User: The target is a VOC domain-containing protein from the Terrabacteria group, possibly a single domain of it, and the binder is a nanobody.

Target sequence: MLDHIAIQVNDVAASAAFYDAVLAPLGGERKKRFGANISFGVTGHPLWLVPAQDFEPPREVHIAFTAADRATVDAFHAAALAVGAEVLHAPRLWPEYHDSYYGAFVRDPDGNNIEAVCHCA

Starting nanobody: QVQLVESGGGSVQAGGSLRLSCAASGYTFSSGLTGWFRQAPGKEREGVAALLPKDDITYYADSVKGRFTVSLDNAKNTVYLQMNSLKPEDTALYYCAAIENPRRGSSSGEYGLYWGQGTQVTVSA

The predicted pose of the binder on its target:
Amino acid sequence: MLDHIAIQVNDVAASAAFYDAVLAPLGGERKKRFGANISFGVTGHPLWLVPAQDFEPPREVHIAFTAADRATVDAFHAAALAVGAEVLHAPRLWPEYHDSYYGAFVRDPDGNNIEAVCHCA
Amino acid sequence: QVQLVESGGGSVQAGGSLRLSCAASGYTFSSGLTGWFRQAPGKEREGVAALLPKDDITYYADSVKGRFTVSLDNAKNTVYLQMNSLKPEDTALYYCAAIENPRRGSSSGEYGLYWGQGTQVTVSA
């Protein structure tokens, strides 16, 4: 179904540092490099950071990453705090979505909405 | 079990220096992200500095850039926070945290976030 996502970023090094930090507790890490492009994943490499090709103001993208449990969502949030990311929503239950929805939301360096979510009880 | 123990806190006059240490047992700092955090009375805990050794990444909060330096001594399995030019605003309880990638860490993947007990830093005017 979904094979990969490429997001355009203003500074690949800065974005790679952000995703190194916040994806680590989710089991994520750098995988492939192709020119200036860097990819992340757990077993594959579905997330690509690519240099932005113009300076048009982008619309924010929302990307949610699977977390194994609620403690992993908490670790994602702690990693974001450690690297000074803006926290949109600290870890909590979101009963407006469903009873076991536990998620945290932060900004990446380009203003995208990055979530870690666990659907576990 | 993973244990993190901070030390090196104390009282100092403004402009002084302190070096905090975070020693680990049951965890290898070179395998994950280490964060220094602080919490002042009545405030939320905030990130101060971070180190991801695998990728040679360091981060510093804007309020401490140029004054604080984070480092790792692999032989002692100890992370340091060198704090120079201290200000009264730096007064807080300082914590280290280990944020582990469960596929690369020493833990068996149940939980990858560990906190120390904290060490007090007090900076007088």

What is the site like?

Model: It consists mainly of alanine-rich helical surface, around target A17 to P25 and A71 to V83, bordered by loops and a strand. Numbering is sequential along each chain, without an antibody scheme. All structures and binding changes here are computed by a model, not measured.

User: The first trial is I99Q/Y111F, in CDR3. Binder I99 rests against target P25, A78 and A79, and Y111 against target A71. What happens?

Model: Predicted binding is greatly reduced, and the model finds no reliable pose. Glutamine may suit that nonpolar patch poorly, but the loss of the tyrosine hydroxyl could also contribute.

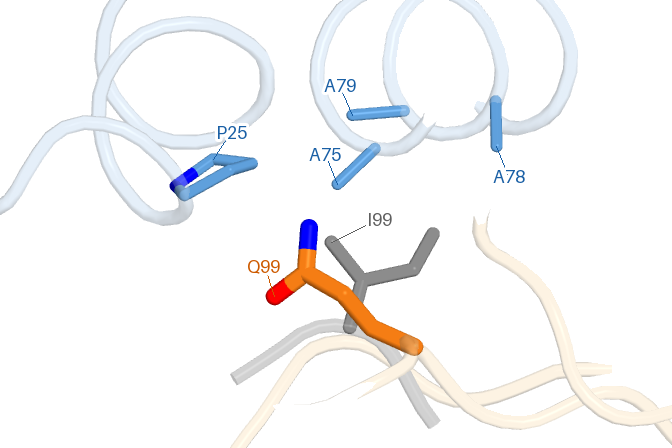
I99Q beside target P25, A78 and A79, with the old side chain gray, the new one orange and target residues blue. Here and below, any dashes link polar atoms that lie close in one sampled model; some don't hold up in repeat predictions, and the text doesn't count them.

User: What about I99L alone, at that same patch?

Model: It ranks far lower, with no dependable placement. Leucine matches isoleucine in size and hydrophobicity but branches farther from the backbone, so shape probably matters here.

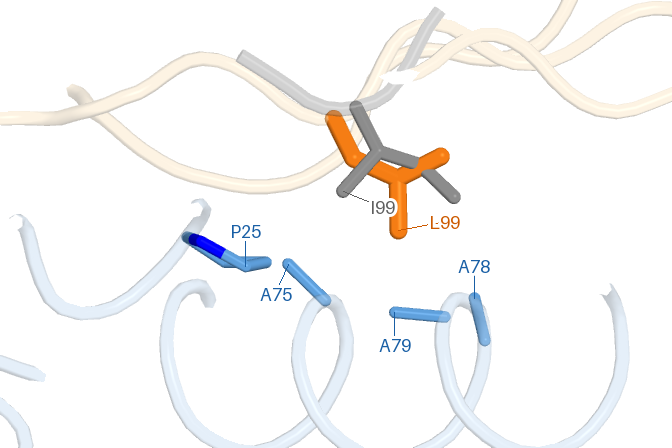
I99L with target P25, A75, A78 and A79.

User: And I57M/I99P? Binder I57, in CDR2, contacts target A17, while I99 has its usual partners.

Model: The pair is expected to reduce affinity sharply, and the pose becomes uncertain. Proline may disturb both backbone and packing at 99, though methionine's share is unknown.

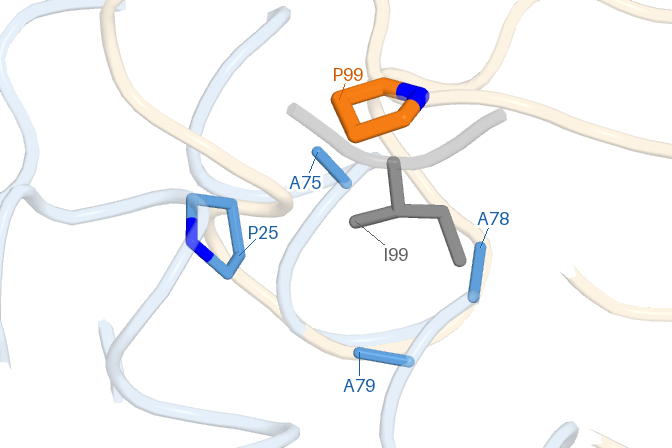
I99P overlaid on the incumbent's pose, near target P25, A78 and A79.

User: How does R103M/E110Y fare? In CDR3, R103 lies against target G27 and V42, and E110 has no consistent partner.

Model: Predicted binding is reduced. M103 keeps arginine's contacts and Y110 only grazes target D69, so the contacts do not explain the drop. The starting design remains the incumbent, the best so far.

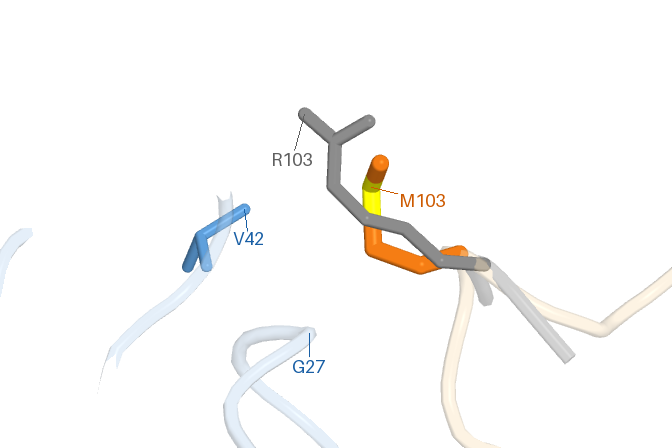
R103M with target G27 and V42.

User: Next is Y59W/R104N. Binder Y59, in CDR2, touches target A82, V83 and G84, and R104, in CDR3, forms a salt bridge with target E29.

Model: This ranks higher and becomes the incumbent. W59 lies across target A17, A21 and V83, while N104 has no lasting contact. The broad ring may cover the small alanines well, but neither replacement is isolated. The salt bridge from 104 appears dispensable.

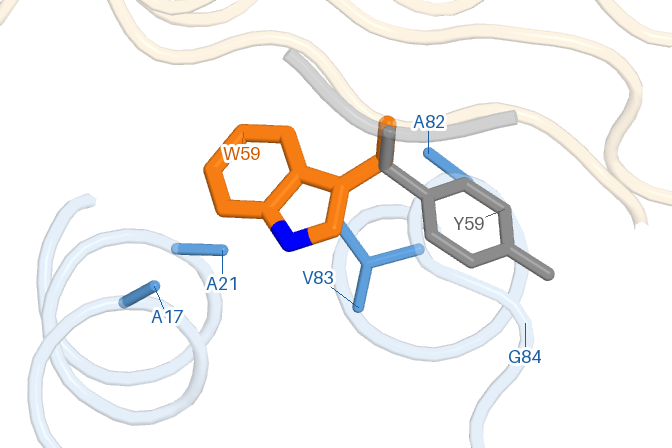
Y59W with target A17, A21, A82, V83 and G84.

User: What does L33F/I57Y do? Binder L33, in CDR1, sits against target A21 and A79, and I57 against target A17.

Model: Predicted binding is strongly reduced, leaving no credible pose. Either aromatic ring could be too bulky where the nanobody meets the helices closely.

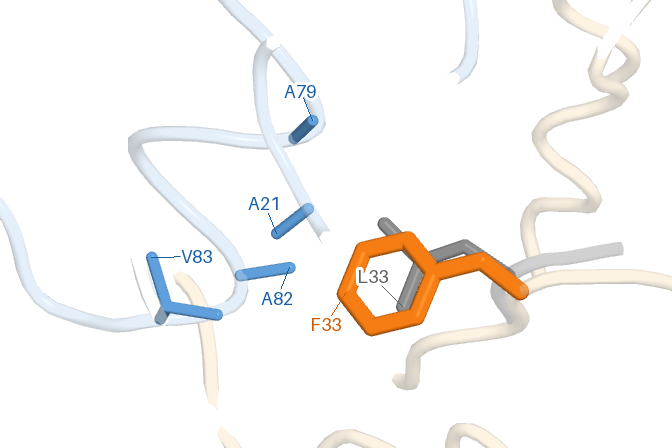
L33F with target A21, A79, A82 and V83.

User: Consider R103T/G112P, in CDR3. R103 contacts target G27 and V42 and is near the similarly charged target K31, while G112 brushes target A75.

Model: The design ranks much lower and cannot be placed reliably. Threonine may lack arginine's reach, or proline may forbid a backbone shape that glycine allows.

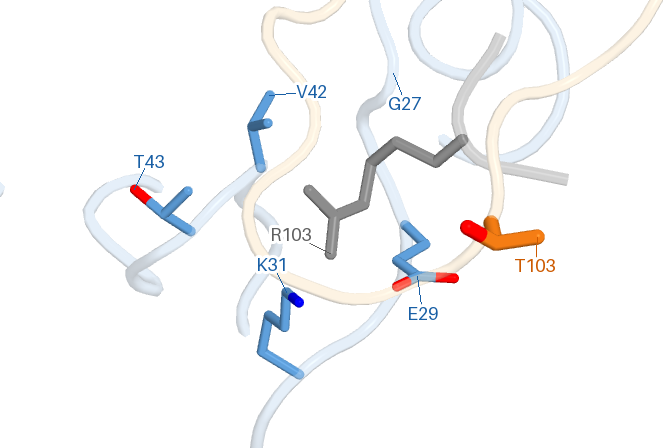
R103T with target G27, E29, K31, V42 and T43.

User: And L33R/P102I? Binder L33 meets target A21 and A79, and P102, in CDR3, meets target P25 and G27.

Model: Together they are expected to reduce affinity heavily, with the pose unresolved. Burying a charge against alanines is probably costly, and losing proline may also loosen the loop.

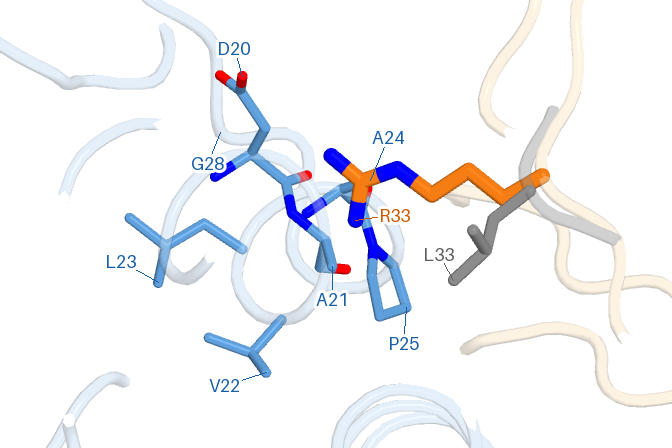
L33R overlaid on the incumbent's pose, near target D20, A21, A24 and P25.

User: What about I99V, again facing target P25, A78 and A79?

Model: It falls far below the incumbent, without a trustworthy pose. Valine keeps the branching but is a carbon shorter. Taken with leucine, this suggests the patch needs both isoleucine's shape and its length.

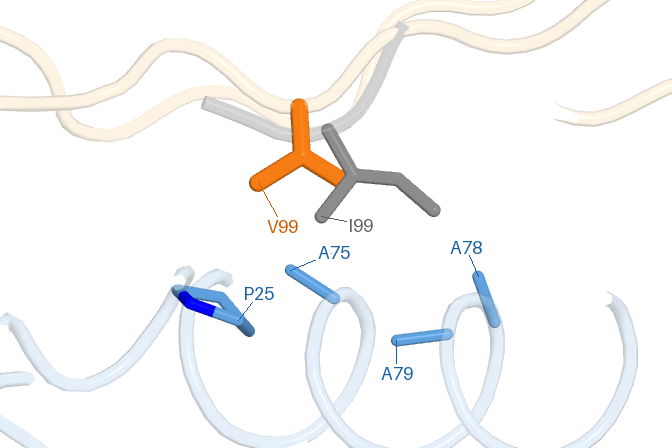
I99V overlaid on the incumbent's pose, near target P25, A78 and A79.

User: How about L52A/P102Y? Binder L52, in CDR2, leans on target D20, and P102 on target P25 and G27.

Model: Predicted binding is reduced by a wide margin, and no firm pose emerges. Alanine could leave a gap, or tyrosine could crowd the target's loop.

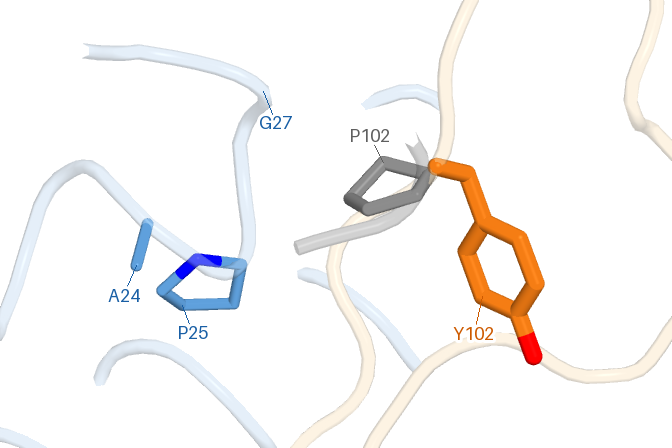
P102Y overlaid on the incumbent's pose, near target A24, P25 and G27.

User: Binder D55, in CDR2, lies near target D20, and both are negative. What does D55G do?

Model: It ranks far lower. G55 has no stable contact, and its neighbors shift: binder L52 moves from target D20 to A17, while W59 leaves target A17, gains A82 and hydrogen-bonds to the V83 backbone. Aspartate may hold CDR2 in a shape worth more than the repulsion costs.

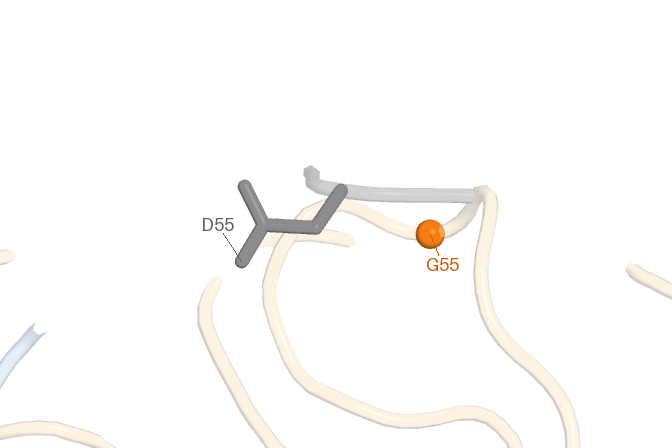
D55G, with the old binder overlaid on the new pose and no target residue close enough to draw.

User: And A50W/I57Y, both in CDR2? A50 touches target A82, and I57 touches target A17.

Model: A large reduction in affinity is expected, and the placement is unreliable. Tryptophan may not fit in an alanine's space. I57Y also accompanied the loss with L33F, making it suspect without isolating it.

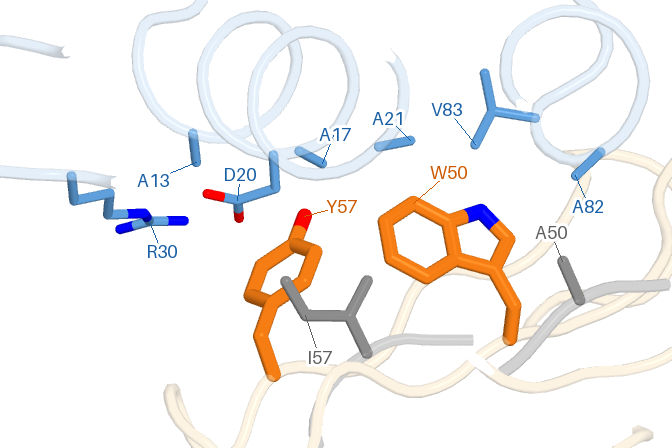
A50W/I57Y with target A17, D20, A21, A82 and V83.

User: What about E100P? This CDR3 glutamate only skims target A24 and P25.

Model: Predicted binding is improved, so E100P joins Y59W/R104N in the incumbent. P100 touches the target just as lightly, but binder P102 gains contact with target L26. Proline may act indirectly, setting the loop in a favorable shape.

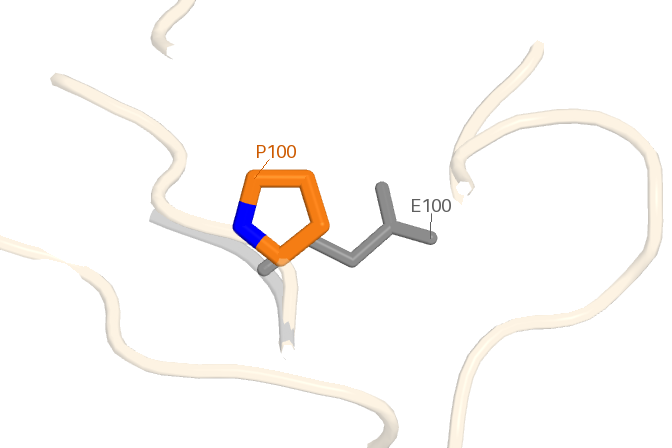
E100P, with no target residue close enough to draw.

User: Then P100A, at that same light contact with target A24 and P25?

Model: The design ranks much lower and loses its well-defined pose. That fits a structural role for proline and argues against charge removal alone as the benefit. The contacts do not explain why glutamate supports a pose when alanine does not.

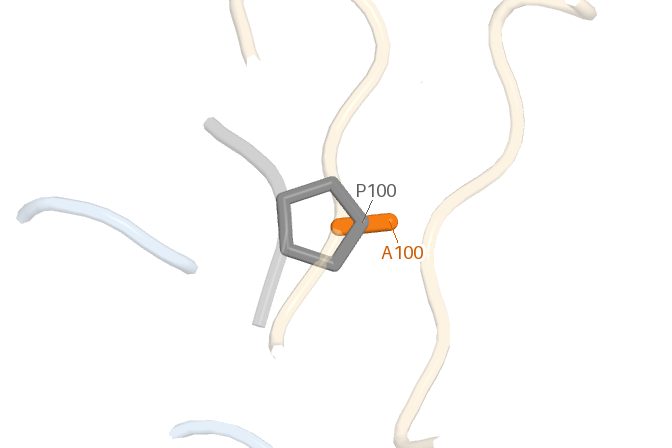
P100A, with no target residue near enough to show.

User: How does L52P fare, where the binder's leucine rests on target D20?

Model: Predicted binding is severely reduced. P52 makes no persistent contact. Binder D56 now approaches the like-charged target D20 and pairs with target R30, while D55 moves away from D20. Binder K54 loses its salt bridge to target E29, and N101 its hydrogen bond to the target A24 backbone. Losing leucine's support probably lets CDR2 rearrange.

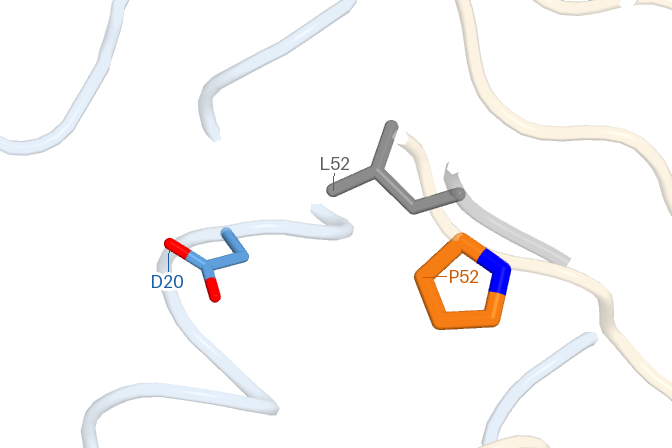
L52P with target D20.

User: And L113V? This CDR3 leucine contacts target D74, A75 and A78.

Model: Predicted binding is essentially unchanged, and the incumbent stays. V113 retains target A75 and A78 but not D74, and binder N101 loses its bond to the target A24 backbone. The shorter side chain seems sufficient to cover the alanines.

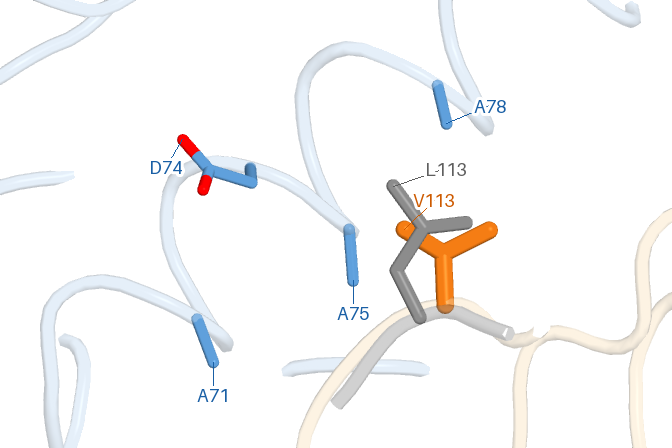
L113V with target A71, D74, A75 and A78.

User: What does G35P/P102N do? Binder G35, in CDR1, scarcely reaches target A82, and P102 lies against target P25, L26 and G27.

Model: It ranks far lower. P35 presses on target A82, N102 forms a backbone-to-backbone hydrogen bond with target A24, and binder R103 pairs with target E29. However, binder A50 loses target A82, and N101 loses its bond to target A24 and its packing against G27. The new contacts may come at the expense of a better overall fit.

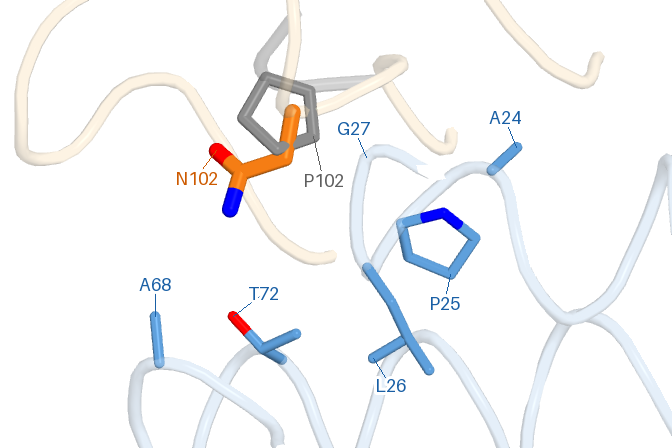
P102N with target A24, P25, L26, G27, A68 and T72.

User: And W59Y/L113V? Binder W59 covers target A17, A21 and V83, and L113 touches target D74, A75 and A78.

Model: The pair is expected to enhance affinity and becomes the incumbent. Y59 keeps tryptophan's partners and adds a hydrogen bond to the target A17 backbone. V113 holds target A75 and A78, and binder Y111 gains target T72. Since L113V alone was neutral, tyrosine probably drives the gain, although it may need the valine. This also casts doubt on tryptophan as the source of the earlier improvement.

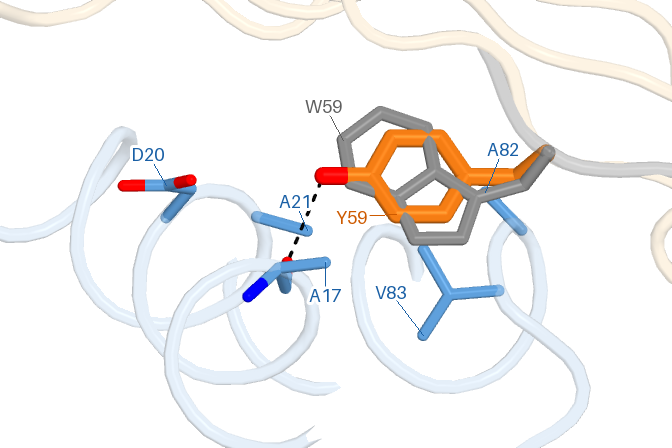
W59Y with target A17, D20, A21, A82 and V83.

User: Which design is best overall?

Model: The one just reached, which carries E100P/R104N/L113V and has tyrosine restored at 59. Its predicted binding is greatly improved over the start, and its interface is modelled with confidence.

Final nanobody: QVQLVESGGGSVQAGGSLRLSCAASGYTFSSGLTGWFRQAPGKEREGVAALLPKDDITYYADSVKGRFTVSLDNAKNTVYLQMNSLKPEDTALYYCAAIPNPRNGSSSGEYGVYWGQGTQVTVSA

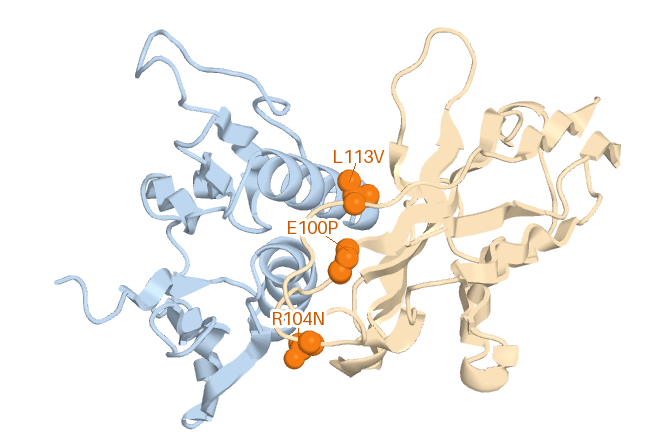
The final complex, with the target pale blue, the binder pale orange and side chains differing from the start as orange spheres.

User: What does this target want from a binder?

Model: The predictions favor closely fitted nonpolar side chains over its alanine-rich helices. The clearest requirement is binder I99, against target P25, A78 and A79, where even leucine and valine are poor substitutes. Binder L33, framework F37, A50 and I57 extend the packing, and either valine or leucine serves at 113. Tyrosine at 59 offers both a ring and a hydrogen bond to the target backbone.

In CDR3, the predictions favor proline at 100, with N101 bonding to the backbones of target A24 and G28, and P102 and R103 lying along the target's loop. In CDR2, they favor keeping L52 and D55, with K54 paired to target E29.

They discourage bulky or charged replacements at 33, 50 and 57, and giving up proline at 102, although those replacements appear only in pairs. They also warn against shrinking a residue merely because it touches little or sits near a like charge, since it may be shaping a loop that carries the interface.